Student: The target is 5-carboxymethyl-2-hydroxymuconate isomerase from Cupriavidus.

Target sequence: MPHLITETTRQLADRIDFAQVFAGVHRELAGHGYAQLADLKSRLLVAEVALTGDDPEAGFIVTHLVMTNARPEPVQAAMAAVVLAHTAAAVRQAAFAGNVQVCVLHRLAAQGTYGKTVVVSPGAA

Starting minibinder: NEEIELAKKLLEAAIKKELKSDKYKGYDPVVFSWEDDDDDDDEKLYTFVLFLKDKNGNLVPLAGISLYVDEDLAKELKKAFKKEFKEALK

Co-folded model of the target and the binder:
Amino acid sequence: MPHLITETTRQLADRIDFAQVFAGVHRELAGHGYAQLADLKSRLLVAEVALTGDDPEAGFIVTHLVMTNARPEPVQAAMAAVVLAHTAAAVRQAAFAGNVQVCVLHRLAAQGTYGKTVVVSPGAA
Amino acid sequence: NEEIELAKKLLEAAIKKELKSDKYKGYDPVVFSWEDDDDDDDEKLYTFVLFLKDKNGNLVPLAGISLYVDEDLAKELKKAFKKEFKEALK
């Protein structure tokens, strides 16, 4: 059940439509069979204070790709490449003035400690 | 497990025979698999993904399929190969 936890600066969050980025990532990940579409969950977190090296004009976008079961390493690399490509394309479209580092980190949740349930809306029946 | 590894190698060999056009010249098929989570059934769900490896070792994703697996894994994979992976190669 992959989770995408994306962290960035306010300046980048104000210039990029991350809802559109996440939708594109979800479609491509599911299209390759890496995950079921309904299981993908993404969110954006904006840092109150951010710095890249010693350059206050630089930005970053870091996505944690949290997996509940490991894929073979080449498949995990392919999943990260999907996230990286969509995110980098969004940066290019934003025409951000500073350099932007776009990163993806794999994280594996401990098997057997991940819980999930679906709470069905009474009105959605 | 040993059955899944054998099935992957048989699939790679079968897919290699299907790579006849100039479009796929120089590519080798590589199949990866893993056991997926499923809600609460007695059967195990496995996902298989096909990549094509170019001469430089880069992997190009082509297709993926998920199967519930019982004691006839090789039979089910042969059926899935004829349906899903052959369509992806067109």

All structures and binding outcomes here are computed, not measured. The first step is F32->N, in the binder's first strand. What happens?

Tutor: Predicted binding is weaker. F32 rests against the target's P72, P74 and V75, while the asparagine variant has no reliable placement. A small polar amide probably covers this nonpolar patch poorly. The starting design remains the baseline.

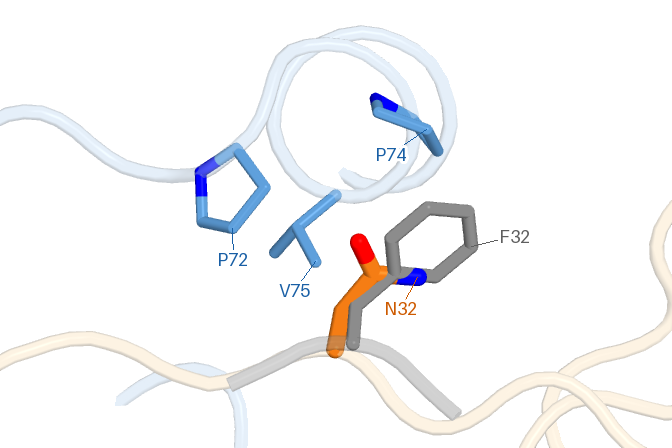
F32->N beside target P72, P74 and V75, with the old side chain gray, the new one orange and target residues blue. Dashes in these pictures mark polar contacts in a single prediction; the text goes by what most predictions agree on, which may be fewer bonds.

Student: What about V49->L in the second strand with A63->V in the third?

Tutor: The pair is predicted to impair binding. V49 originally meets target Y34 and A63 grazes target H32, but afterward the binding position is uncertain. Both substitutions add bulk, so crowding is plausible, though neither can be singled out.

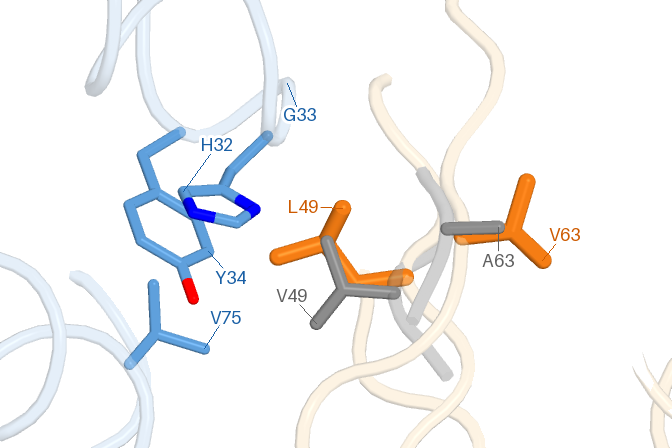
V49->L and A63->V with target H32, G33, Y34 and V75.

Student: And L59->G, in the third strand?

Tutor: Predicted affinity falls sharply. L59 only brushes target P74, yet the variant yields no convincing complex. That light contact hardly explains the loss; glycine's flexibility may unsettle the strand.

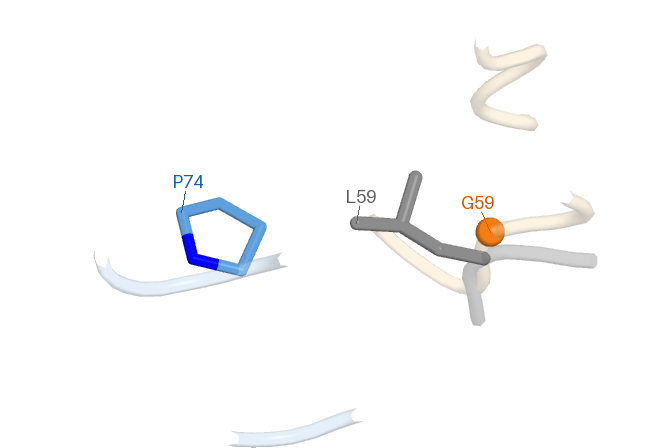
L59->G near target P74.

Student: How does F32->Y fare?

Tutor: Computed binding goes up, and Y32 enters the baseline. Tyrosine keeps an aromatic ring against target P72, P74 and V75 while adding a hydroxyl. The partners are unchanged, so the contacts leave its advantage unexplained.

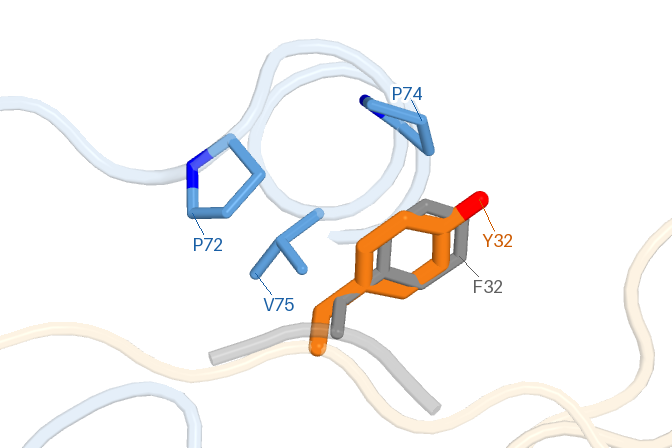
F32->Y with target P72, P74 and V75.

Student: What does D36->R do, in the loop after the first strand?

Tutor: It is predicted to destabilize the complex. Aspartate lightly touches target N69 and R71. Arginine instead lies against target Q36 and forms a salt bridge with target D39, but also approaches the target's positive K116. That repulsion may outweigh the new attraction.

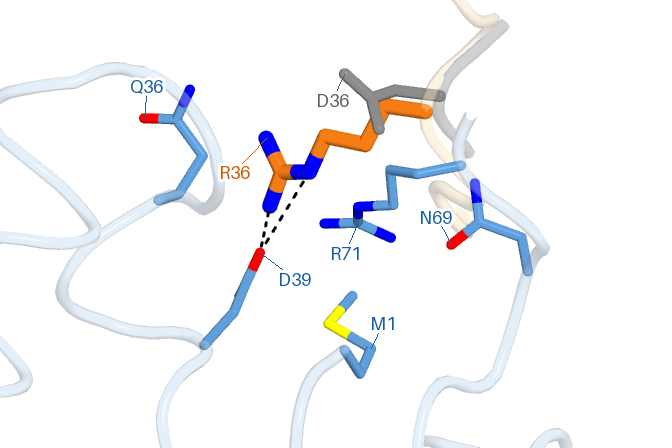
D36->R among target M1, Q36, D39, N69 and R71.

Student: Suppose S33->E, in the first strand, comes with A63->Y?

Tutor: Computed binding goes down. Position 33 skims target P72 either way, while tyrosine at 63 loses alanine's light touch on target H32 and finds no lasting partner. The ring may not fit, though the glutamate could also contribute.

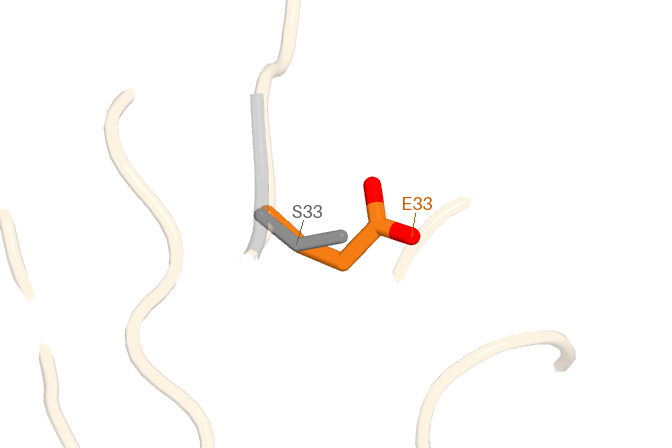
S33->E, with no target residue close enough to draw.

Student: How about Y32->K together with D36->R?

Tutor: Predicted binding is much weaker. The baseline's contacts with target P72, P74 and V75 give way to an uncertain arrangement. D36->R is already unfavorable alone, and trading a ring for charged lysine at a nonpolar patch probably adds to the cost.

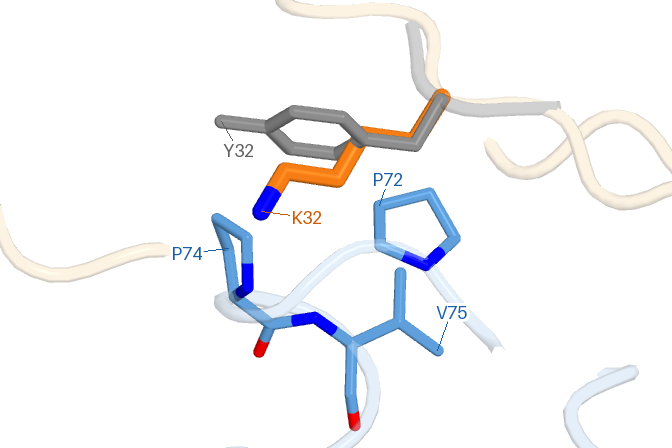
Y32->K, with the variant laid onto the earlier design's pose, beside target P72, P74 and V75.

Student: And Y32->E with L59->R?

Tutor: Predicted affinity falls. Glutamate still reaches target P72, P74 and V75, and arginine lies more fully against P74 than leucine does. Charges are costly to withdraw from water, which may make these contacts a poor bargain, but this step cannot separate the two substitutions.

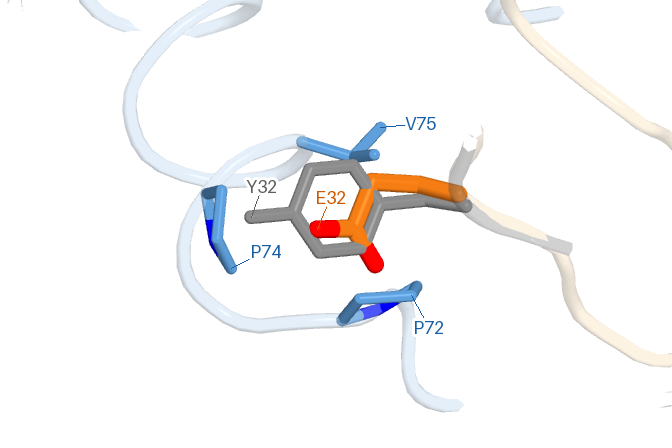
Y32->E with target P72, P74 and V75.

Student: What follows from P61->L, in the third strand?

Tutor: It is predicted to impair binding. Proline sits against target H32, and leucine reaches both H32 and target Y34. Elsewhere, however, binder S66 loses its hydrogen bond to target Q36, suggesting that the larger side chain shifts the fit.

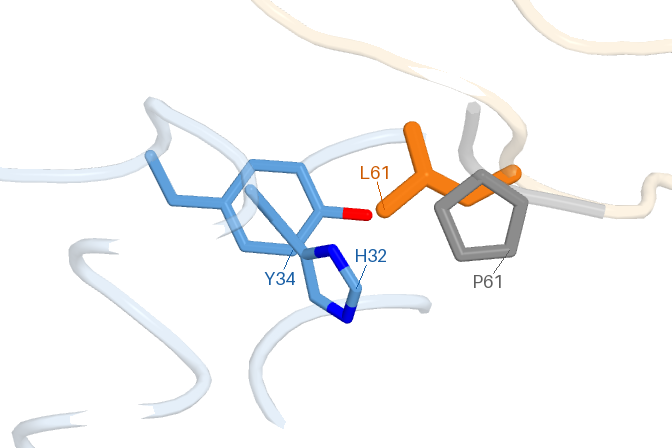
P61->L beside target H32 and Y34.

Student: What is the effect of E35->H, in the first strand?

Tutor: Computed binding goes down. The backbone hydrogen bond to target N69 survives, as it needs no particular side chain, and binder D36 gains its own hydrogen bond to N69. These contacts do not account for the decline.

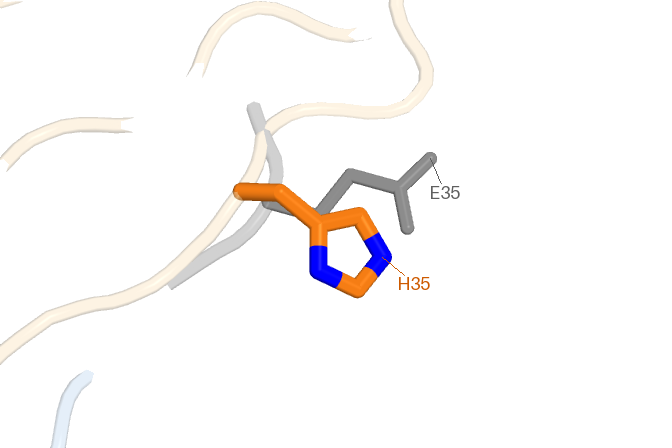
E35->H, with no target residue near enough to appear.

Student: Take D36->K with V49->A. How does that compare?

Tutor: Predicted affinity drops steeply. In the baseline, D36 grazes target N69 and R71 and V49 meets target Y34; the variant cannot be placed reliably. Lysine may be repelled by R71, and alanine may leave a gap, but their shares are unknown.

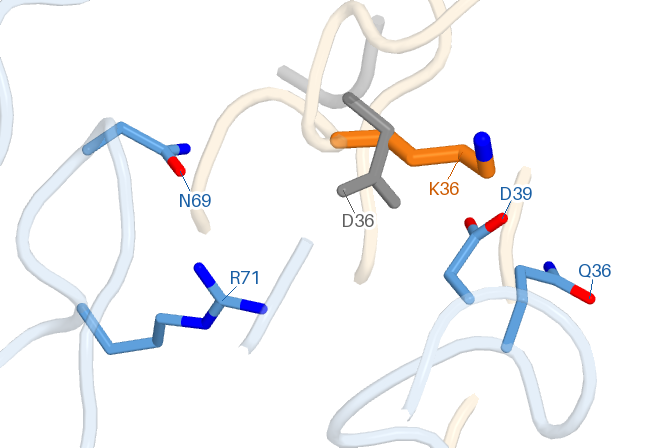
D36->K with target Q36, D39, N69 and R71.

Student: What about F51->Y, in the second strand?

Tutor: This is predicted to destabilize the complex greatly. F51 nestles among target Y34, V75 and A78, whereas tyrosine gives no dependable bound arrangement. Its hydroxyl may be buried without a hydrogen-bond partner. The same chemical change is favorable at binder position 32, so the surroundings matter.

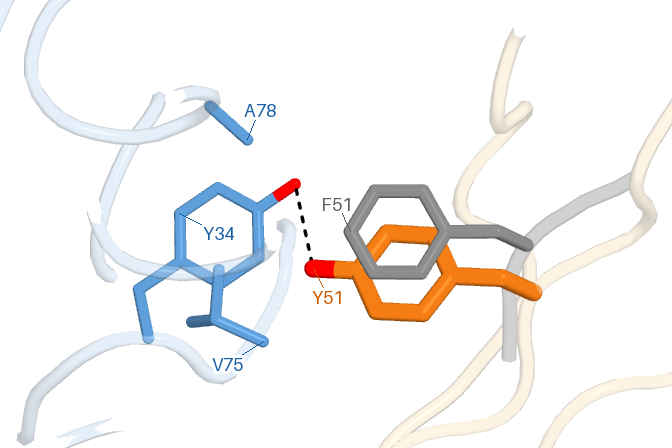
F51->Y among target Y34, V75 and A78.

Student: And V49->L on its own?

Tutor: Predicted binding is weaker. Leucine keeps the contact with target Y34, while binder D37 picks up target M1 and binder P61 picks up Y34. But binder F51 leaves target A78, and the bond from binder S66 to target Q36 disappears. The extra bulk seems to displace its neighbors.

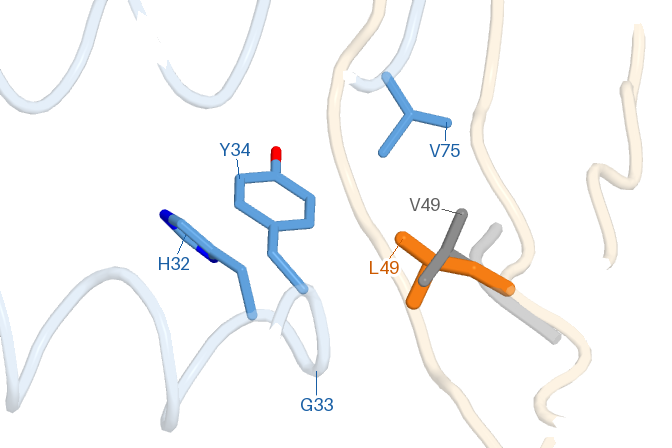
V49->L with target H32, G33, Y34 and V75.

Student: How do E35->A and D36->N do together?

Tutor: They are predicted to impair binding. Alanine preserves the backbone bond to target N69, and asparagine brushes target Q36 and N69 rather than N69 and R71. Binder F51 loses target Y34, and binder S66 loses its bond to Q36. Removing these negative charges may shift the wider interface.

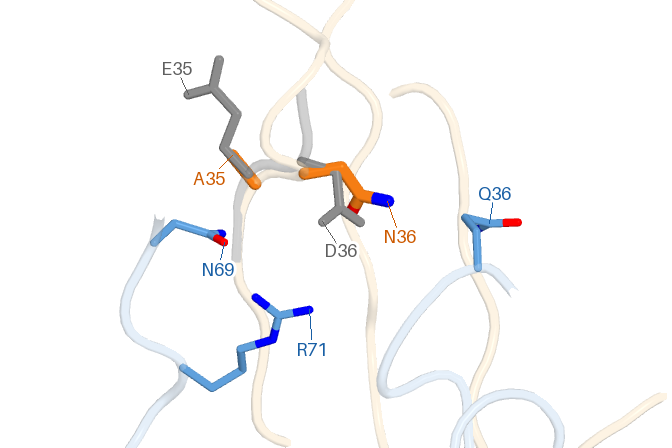
E35->A and D36->N near target Q36, N69 and R71.

Student: What does Y32->L give?

Tutor: A fall in predicted affinity. Leucine touches the same target P72, P74 and V75, and binder D39 gains a salt bridge with target K116, but binder F51 parts from target Y34. Nonpolar character alone seems insufficient here; a flat ring probably fits better.

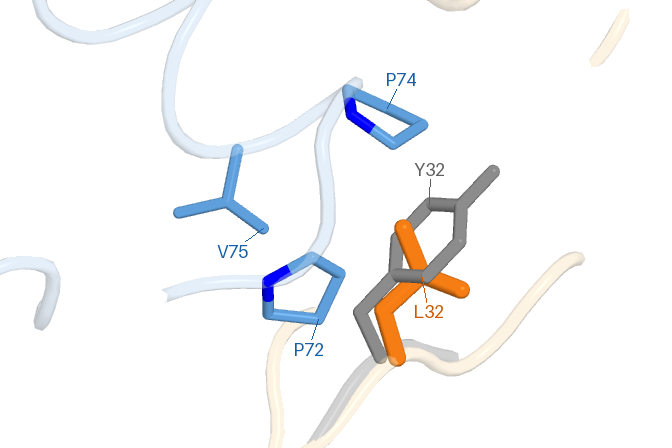
Y32->L beside target P72, P74 and V75.

Student: And A63->G?

Tutor: Predicted binding is stronger, so G63 joins Y32 in the baseline. Alanine grazes target H32, while glycine lightly touches both G31 and H32. Removing the methyl may let the strand settle closer to that target helix. The gain comes even though binder V49 loses target Y34 and binder S66 loses its bond to target Q36, so that bond is not essential.

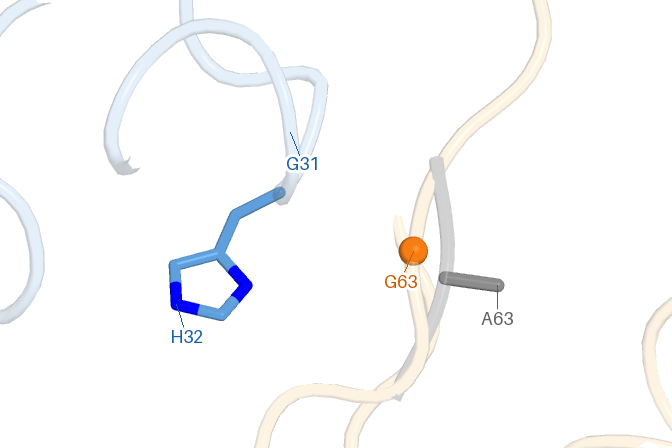
A63->G with target G31 and H32.

Student: How does P61->F turn out?

Tutor: Computed binding goes down a long way. Proline's contact with target H32 is replaced by no trustworthy complex at all. Together with the leucine result, this suggests that the site needs proline's compactness or its backbone constraint.

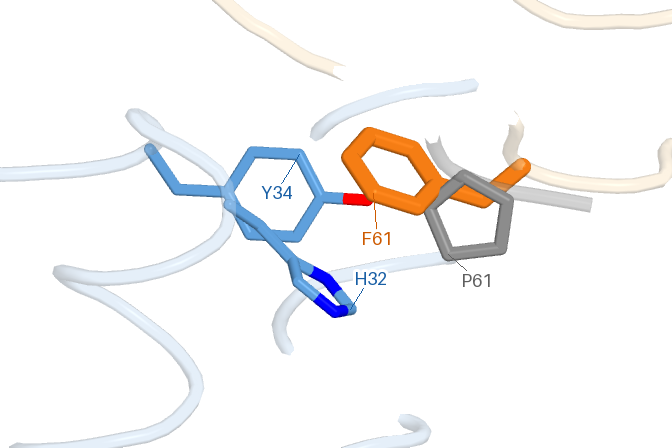
P61->F beside target H32 and Y34.

Student: What about L10->E in the first helix with L67->T in the third strand?

Tutor: Predicted affinity rises, and both substitutions are kept. Neither position has a persistent target contact before or after, so the contacts offer no explanation. The more polar residues might favor the binder's own fold, but neither can take the credit alone.

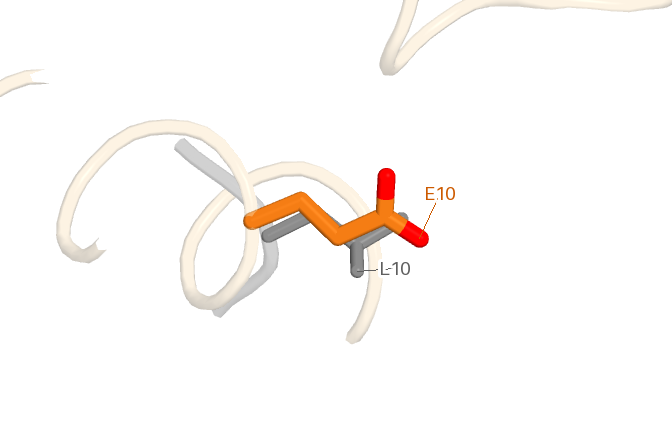
L10->E, with no target residue within drawing range.

Student: Which design is best overall?

Tutor: The one carrying L10->E, F32->Y, A63->G and L67->T. Its predicted binding is far stronger than the starting design's, and its interface is modeled with confidence.

Final sequence: NEEIELAKKELEAAIKKELKSDKYKGYDPVVYSWEDDDDDDDEKLYTFVLFLKDKNGNLVPLGGISTYVDEDLAKELKKAFKKEFKEALK

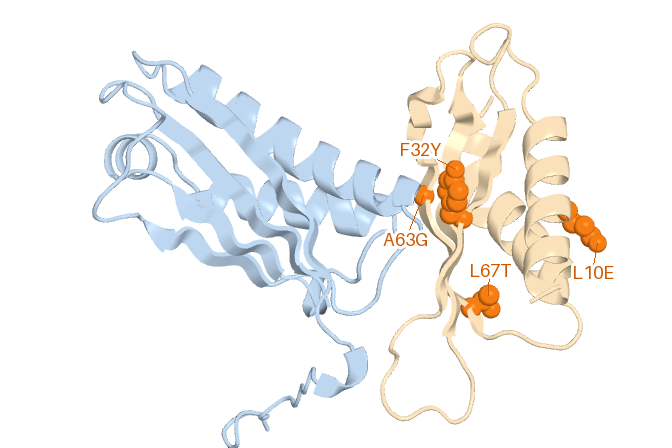
The whole final complex, with the target pale blue, the binder pale orange and side chains that differ from the start as orange spheres.

Student: So what does this target want from a binder?

Tutor: The predictions favor strands presenting an aromatic face. Binder Y32 covers target P72, P74 and V75. Binder W34, never varied, lies against target Y34, R71, P72 and V75. Binder F51 meets target Y34 and A78, where a ring without a hydroxyl is preferred.

Around these, they favor compact binder residues: V49, now against target G33, P61 against target H32, and glycine at 63. Target N69 takes a backbone hydrogen bond with binder E35 and a contact from binder D37. Away from the interface, E10 and T67 are favored as a pair.

The predictions argue against nonaromatic residues at binder position 32, added bulk at 49 or 61, glycine at 59, histidine at 35 and positive charge at 36. Bulk at 63 also looks unfavorable, though that evidence comes from paired substitutions. Extra contacts alone are a poor guide, since several variants gain them while predicted binding weakens.